# Editing a minibinder against a dehydrogenase

Target dehydrogenase: MSDMDILAIASLSPNEREAKMGQLFQQLMPLSESEQVAALHNLIKEMAEKANDEQYKNLCLTNLKLAAALPDEELKRFLAVRMKASGELPKNLAERDLNLMQESLGEVDAQIRDKITRNMQ

Starting binder: MKDLKELEKMLEEMRKHNGGKSPFVEYLYEQVKEAIENGDELSEYIVKMVEFLYKEFKKIKDR

A model of the two together, with the target as the first chain:
């Protein structure tokens, strides 16, 4: 899978960022689970190493919005893949991802948060 | 620091409620079971994720 410049995406306007990340979702969904984990691992690693907190949260908030638009079964699978990809990072990067994702989950609209959390369970 | 057996019980409770059908919960459960079997420490990432998820689960159950 060709690498996307995640930091360039973080710098786009909210609407452009959402459109670009939506394209990434479309490229990701037909891949096997192991390919999805590998692709997300690389993207999250770059975010955790290079993005400032504002860029990181902007990406997380957009990701949560797009993920919430998935049908429940696809969302459950995406959430598991996303967690696995982050958990395989070096400890400091995985901790940064966890903290900023949890902050973002607390900041999204209640409908988004509810859909995400019920599909984690 | 939470005991691995306590985390396992939290996940078993959630698994009973969802019938084993959450890939997210199943992944966490496998990580905890592997740590118990191997005598390894569980990563803080997994510990915090289990604790977060159980807190959310308890909100629903307490209604």
């Amino acid at each position: 899978m060709s690498d996307m410049d995640i930091l360039a995406i973080a710098s786009l306007s909210p609407n452009e960022r959402e459109a670009k990340m939506g394209q990434l979702f479309q490229q990701l969904m037909p891949l096997s689970e192991s390919e999805q984990v590998a692709a997300l691992h690389n993207l999250i690693k770059e975010m955790a190493e290079k993005a400032n907190d504002e860029q990181y949260k902007n990406l997380c908030l957009t990701n949560l919005k797009l993920a919430a638009a998935l049908p429940d079964e696809e969302l459950k699978r995406f959430l598991a893949v996303r967690m696995k990809a982050s958990g395989e990072l070096p400890k400091n990067l995985a901790e940064r991802d966890l903290n900023l994702m949890q902050e973002s989950l607390g900041e999204v609209d209640a409908q988004i948060r509810d859909k995400i959390t019920r599909n984690m369970q | 620091m939470k005991d691995l057996k306590e985390l396992e019980k939290m996940l078993e409770e959630m698994r009973k409620h969802n019938g084993g059908k959450s890939p997210f919960v199943e992944y966490l459960y496998e990580q905890v079971k592997e740590a118990i079997e191997n005598g390894d420490e569980l990563s803080e990432y997994i510990v915090k994720m289990v604790e977060f998820l159980y807190k959310e689960f308890k909100k629903i159950k307490d209604r």

All structures and effects on binding below come from a structure prediction model, so they are plausible estimates rather than measurements.

## Step 1: E56D

Binder E56, in helix 3, grazes target T117 and Q121, and the edit shortens it while keeping its charge. The variant is less likely to bind, by the model, so the starting binder remains the parent sequence. No reliable complex is predicted. Aspartate's low helix propensity may matter more than those faint contacts.

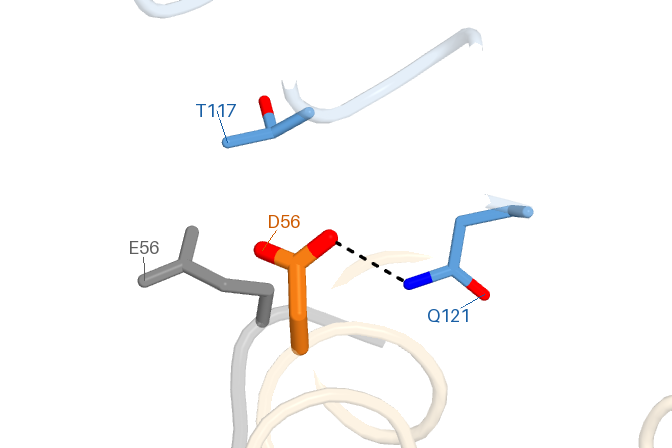
E56D near target T117 and Q121, with the old side chain gray, the new one orange and target residues blue. Each close-up shows one of several predicted models, with close polar atoms joined by dashes; only those that persist from model to model count as bonds in the text.

## Step 2: L28A/M49V/L53R/F57V

Binder L28, in helix 2, rests on target M83. In helix 3, M49 brushes target M83, L98 and M120, L53 lies against target M120, and F57 grazes target Q121. The modelled interface deteriorates sharply, and the edits are dropped. The binder's placement becomes uncertain. Shrinking three hydrophobic side chains and putting a charge beside target M120 could both hurt, but the effects cannot be separated.

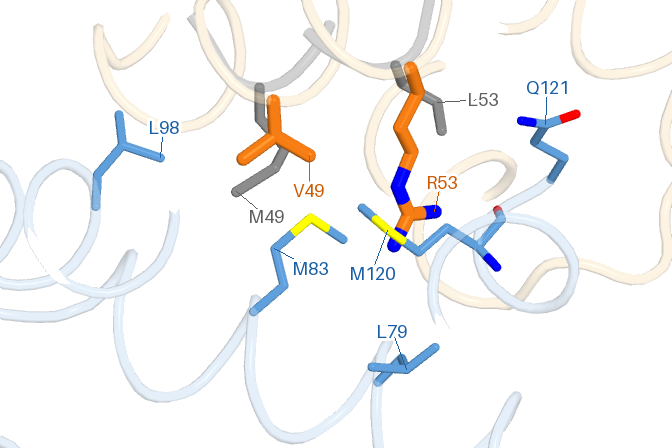
L53R and M49V overlaid on the parent pose, near target M83, L98, M120 and Q121.

## Step 3: P23M

Binder P23 begins helix 2 and lightly contacts target K76 and A80. Methionine is inferior by the score, so proline stays. The model cannot place this variant reliably; proline's rigidity may help define the start of the helix.

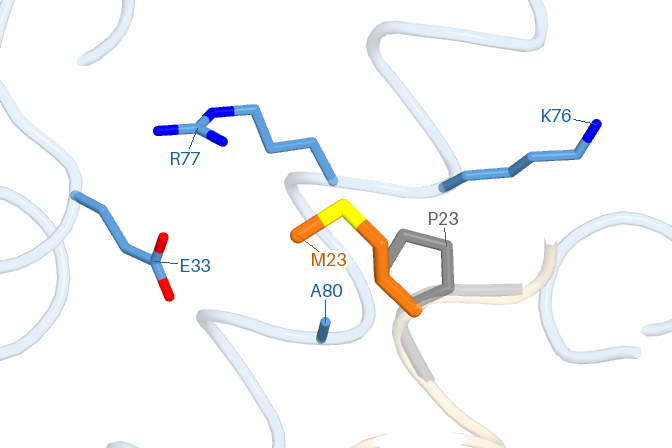
P23M overlaid on the parent pose, near target K76, R77 and A80.

## Step 4: M49K

This edit puts a charge at binder M49, which skims target M83, L98 and M120. By the model, the result is far less likely to bind, and it is discarded. No dependable binding mode emerges, probably because lysine is costly to bury among nonpolar side chains.

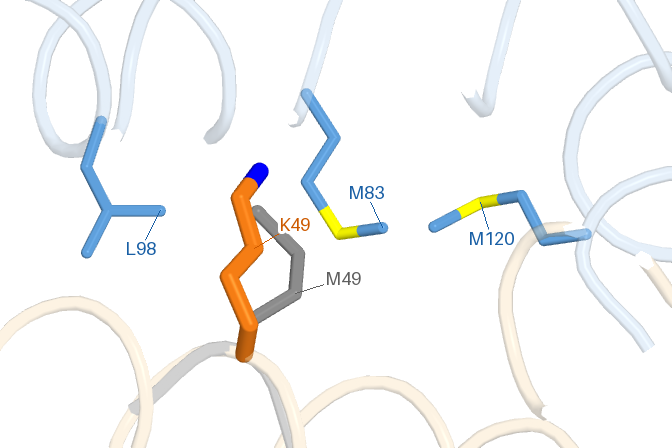
M49K overlaid on the parent pose, near target M83, L98 and M120.

## Step 5: E44D/K48N

In binder helix 3, E44 sits near the similarly charged target E95, while K48 leans on target L98. With both shortened, the modelled interface deteriorates, and the parent sequence stands. The new contacts are uncertain. Aspartate keeps the negative charge, and asparagine lacks the long aliphatic stem that presumably suits target L98.

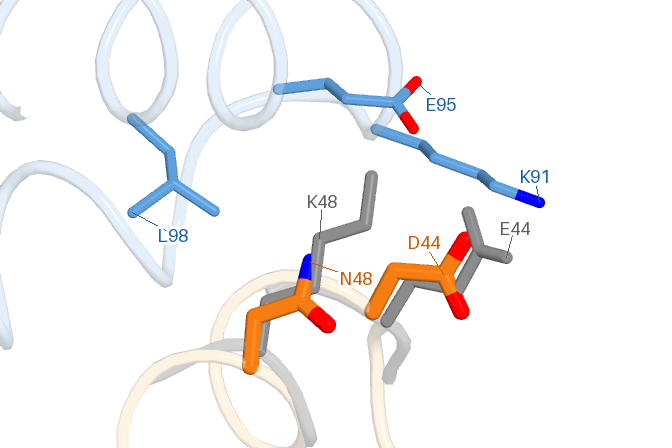
E44D/K48N near target K91, E95 and L98.

## Step 6: I46H

Binder I46, in helix 3, has no consistent contact with the target. The histidine variant is superior by the score and becomes the parent sequence. H46 just reaches target G87, and binder L53 gains a backbone hydrogen bond to target Q121. The faint local contact explains little; the helix may settle a little differently.

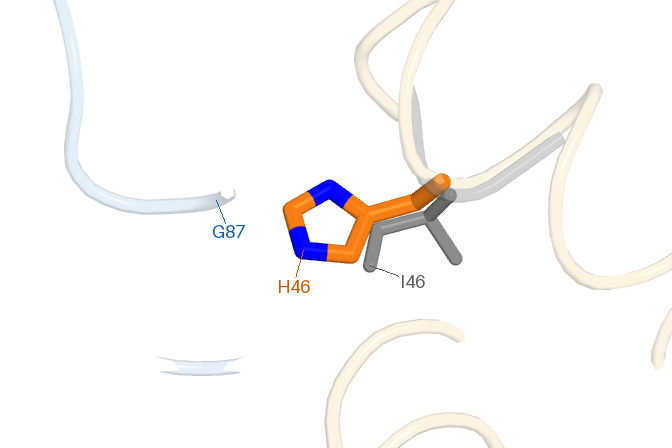
I46H beside target G87.

## Step 7: F52Y

Binder F52, in helix 3, lies against target L105 and M120, and the edit adds a hydroxyl to its ring. The model rates binding as less likely, so phenylalanine is retained. Y52 keeps target M120 but loses L105, suggesting that a polar tip fits this hydrophobic spot poorly.

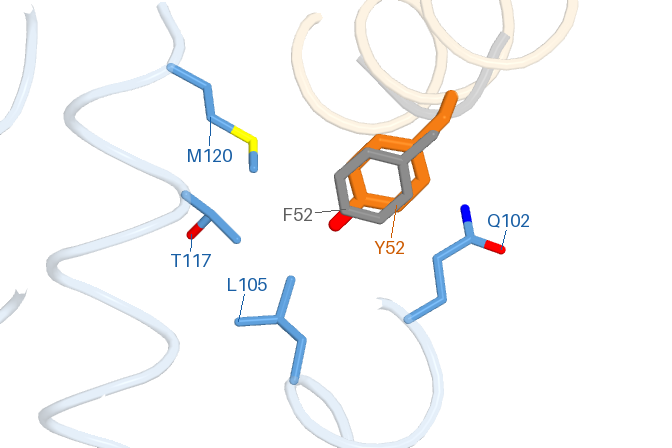
F52Y among target Q102, L105, T117 and M120.

## Step 8: E56L/F57T

Binder E56 grazes target T117 and Q121, while F57 now rests on that glutamine. The pair of edits is about level by the score and is not carried forward. L56 settles against target T117 and M120, but T57 hardly reaches target Q121. That glutamine also gains binder V25 while losing its packing with binder S22 and its hydrogen bond to the L53 backbone. Gains and losses plausibly cancel.

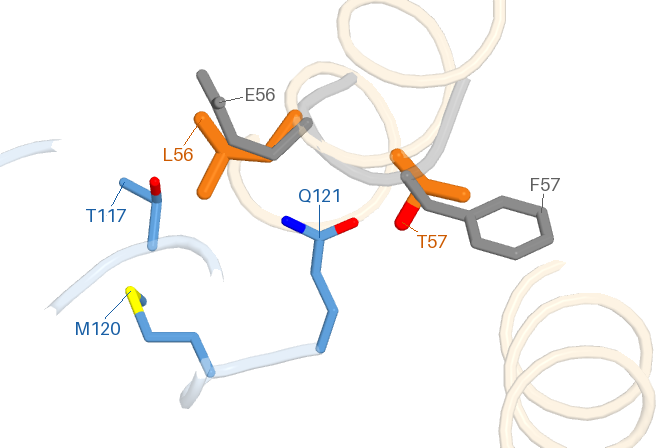
E56L/F57T near target T117, M120 and Q121.

## Step 9: P23H/E56I

In the parent sequence, binder P23 sits against target K76, and E56 brushes target T117 and Q121. The variant is far inferior by the score and is set aside. Its position on the target is unresolved. Losing proline may hurt, as in step 3, and β-branched isoleucine may strain helix 3, but neither edit is isolated.

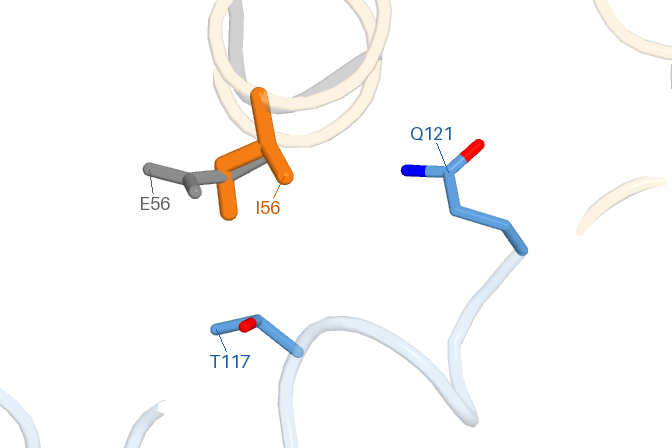
E56I overlaid on the parent pose, near target T117 and Q121.

## Step 10: L53M

Binder L53 contacts target M120 and Q121, and its backbone hydrogen-bonds to the latter. The modelled interface deteriorates with methionine, so leucine stays. M53 keeps only target M120, although binder V25 picks up target Q121. Leucine's shape may hold the end of the target chain in a better position for the hydrogen bond.

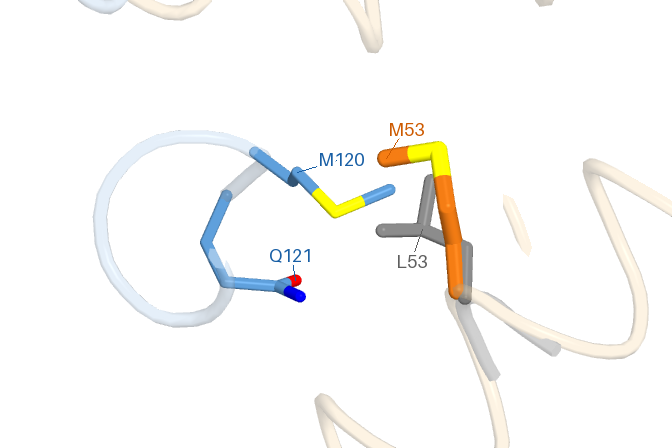
L53M beside target M120 and Q121.

## Step 11: F24M

Binder F24, in helix 2, presses into target L79, M83 and M120. With methionine, the design is far more likely to bind, by the model, and becomes the parent sequence. M24 keeps those partners and adds target A80. Elsewhere, binder K48 forms a salt bridge with target E95 and binder F52 reaches target Q102, while binder N18 loses its hydrogen bond to the target Q121 backbone. A flexible chain probably fits this hydrophobic patch better than a rigid ring, letting the neighbouring helix settle too.

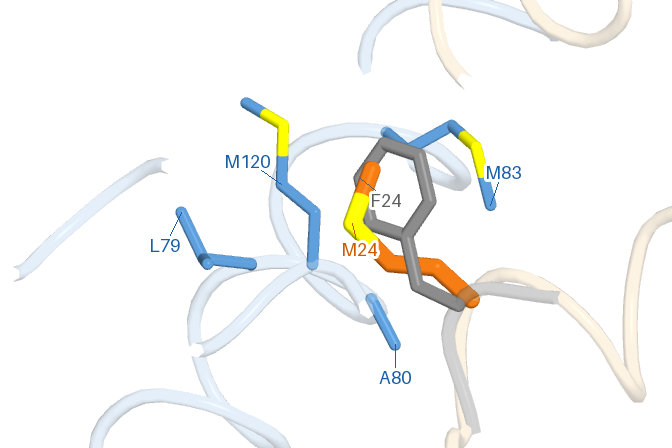
F24M among target L79, A80, M83 and M120.

## Step 12: P23S/V25I/L28Q/L53I

Binder P23 and L28 rest on target K76 and M83, respectively, and binder V25 skims target M120 and Q121. Binder L53 contacts target M120 and makes its backbone hydrogen bond to target Q121. The modelled interface deteriorates greatly, and none of the edits is kept. There is no trustworthy pose to inspect. Losing proline and placing an amide against target M83 are both possible causes.

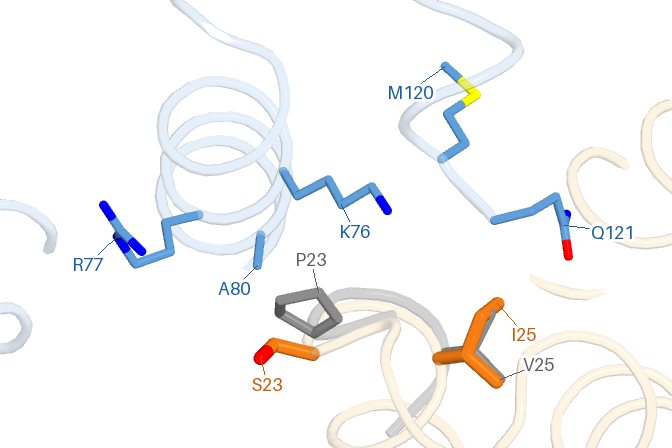
P23S and V25I overlaid on the parent pose, near target K76, A80, M120 and Q121.

## Step 13: N18D/Y27F/E56Q/F57Y

Binder N18, in helix 1, grazes target Q121, and Y27, in helix 2, lies across target M83 and K84. Binder E56 brushes target T117, and F57 rests on target Q121. By the score the combination is far inferior, leaving the parent sequence unchanged. Each edit is chemically modest, and without a reliable complex the contacts do not explain the drop.

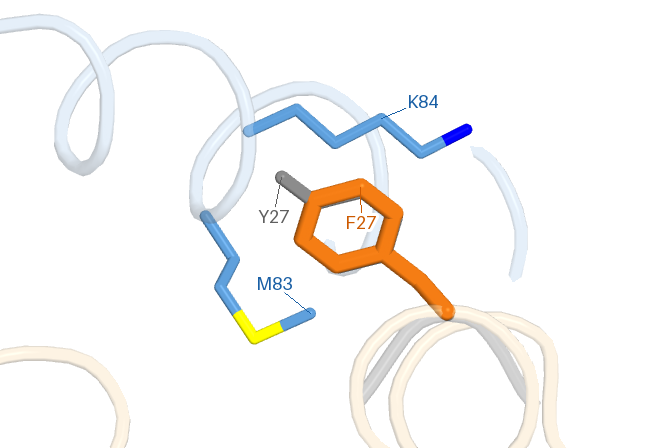
Y27F overlaid on the parent pose, near target M83 and K84.

## Step 14: L28N

Binder L28, which leans on target M83, becomes a small amide. This design is less likely to bind, by the model, and is not kept. N28 still meets target M83 and binder E56 closes on target T117, but the salt bridge from binder K48 to target E95 disappears. A polar side chain is probably a poorer partner for methionine, and asparagine also tends to weaken helices.

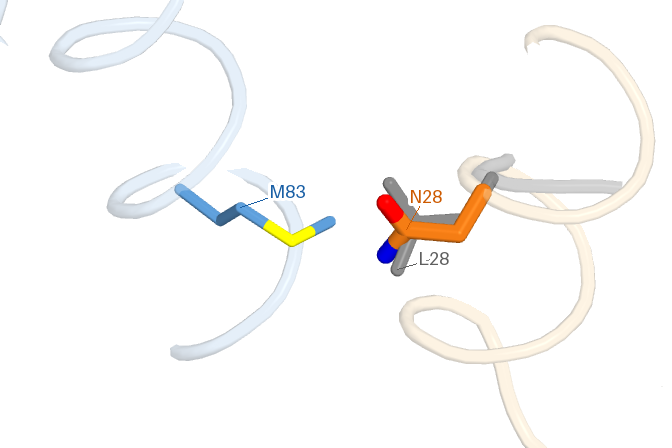
L28N beside target M83.

## Step 15: D3T/I60L

Binder D3, in the N-terminal loop, makes no lasting target contact, while I60, late in helix 3, just reaches target Q121. The modelled interface improves, and both edits enter the parent sequence. L60 lies against target R118, and T3 stays clear of the target. Binder M14 gains packing with target Q121 and binder E56 with target T117, although binder E44 approaches the like charge of target E95. The contacts point toward I60L, but its share is not tested separately.

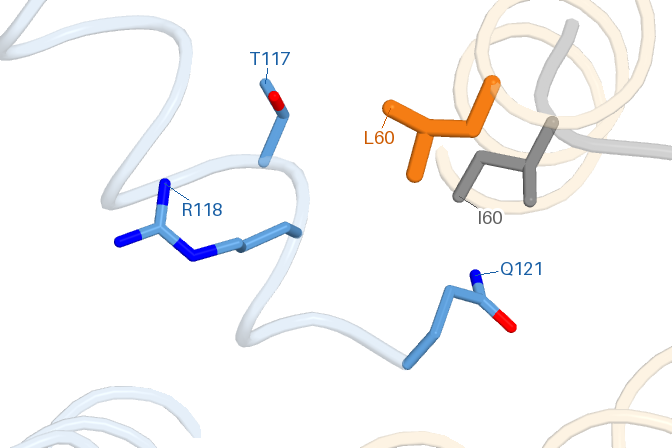
I60L near target T117, R118 and Q121.

## Step 16: H17F/Q31L/K48R/F57M

Binder H17 (helix 1) and Q31 (helix 2) have no regular target partners. Binder K48 pairs with target E95 and leans on L98, and binder F57 rests on target Q121. The variant is superior by the score, and all four edits carry forward. F17, M57 and the binder's L60 all contact target Q121, while binder M14 lets go of it. R48 keeps target L98 and trades the salt bridge for a hydrogen bond to target N99; L31 makes no consistent contact. Closer enclosure of target Q121 and arginine's longer reach may both contribute.

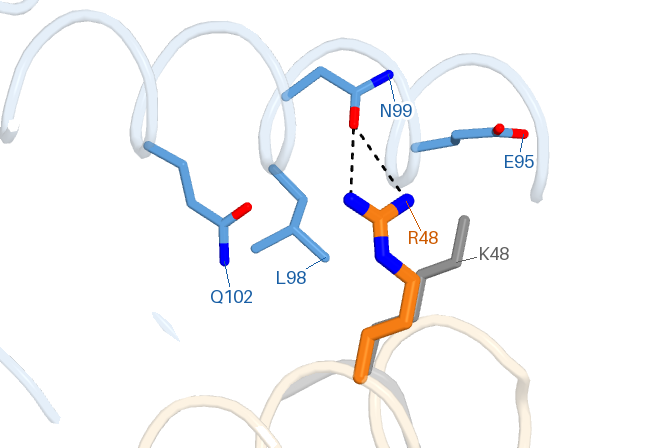
K48R near target E95, L98, N99 and Q102.

## Step 17: M24L

Binder M24 touches target L79, A80, M83 and M120, and the edit substitutes a shorter, branched side chain. By the model, binding becomes less likely, so methionine remains. L24 loses target L79 while keeping the rest. Together with step 11, this suggests that the site favors both reach and flexibility.

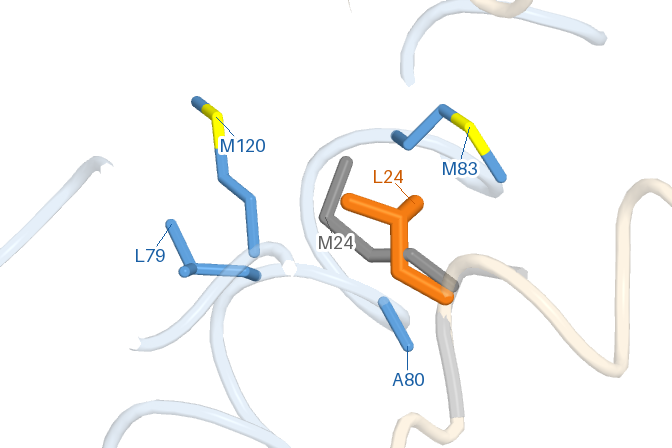
M24L among target L79, A80, M83 and M120.

## Final design: D3T/H17F/F24M/Q31L/I46H/K48R/F57M/I60L

The best design is the parent sequence from step 16. By the model, it is far more likely to bind than the starting binder, and its interface is predicted with confidence.

Final binder: MKTLKELEKMLEEMRKFNGGKSPMVEYLYELVKEAIENGDELSEYHVRMVEFLYKEMKKLKDR

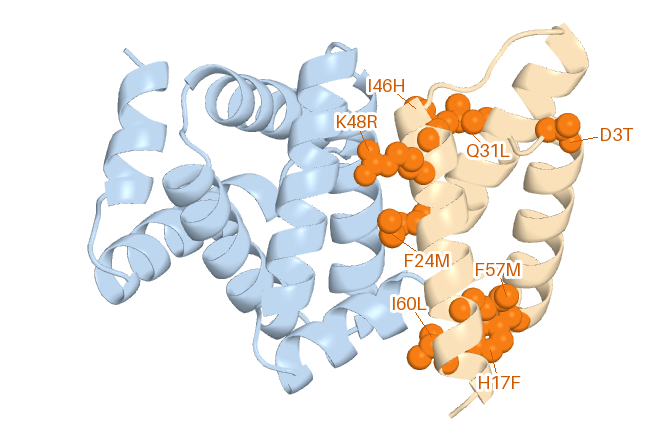
The final complex, with the target pale blue, the binder pale orange and side chains that differ from the start as orange spheres.

## What the predictions favor

The predictions favor hydrophobic coverage of target L79, M83, L98, L105 and M120 by binder helices 2 and 3. On the binder, methionine outperforms phenylalanine and leucine at position 24, with leucine preferred at 28 and 53, methionine at 49 and phenylalanine at 52. Binder Y27 covers target M83 and K84. Binder Y45, never edited, hydrogen-bonds to the target M83 backbone and spans target S86, G87, A94 and L98.

At the rim, binder F17, N18, M57 and L60 gather around target Q121, while binder S22 and the L53 backbone hydrogen-bond to the end of the target chain. A long basic side chain at binder position 48 appears to suit target L98 and its polar neighbours, though it is only tested alongside other edits. Histidine is favored over isoleucine at binder position 46.

The predictions argue against charged or polar groups at binder positions 28, 49 and 52, against replacing binder P23, and against aspartate at binder position 56.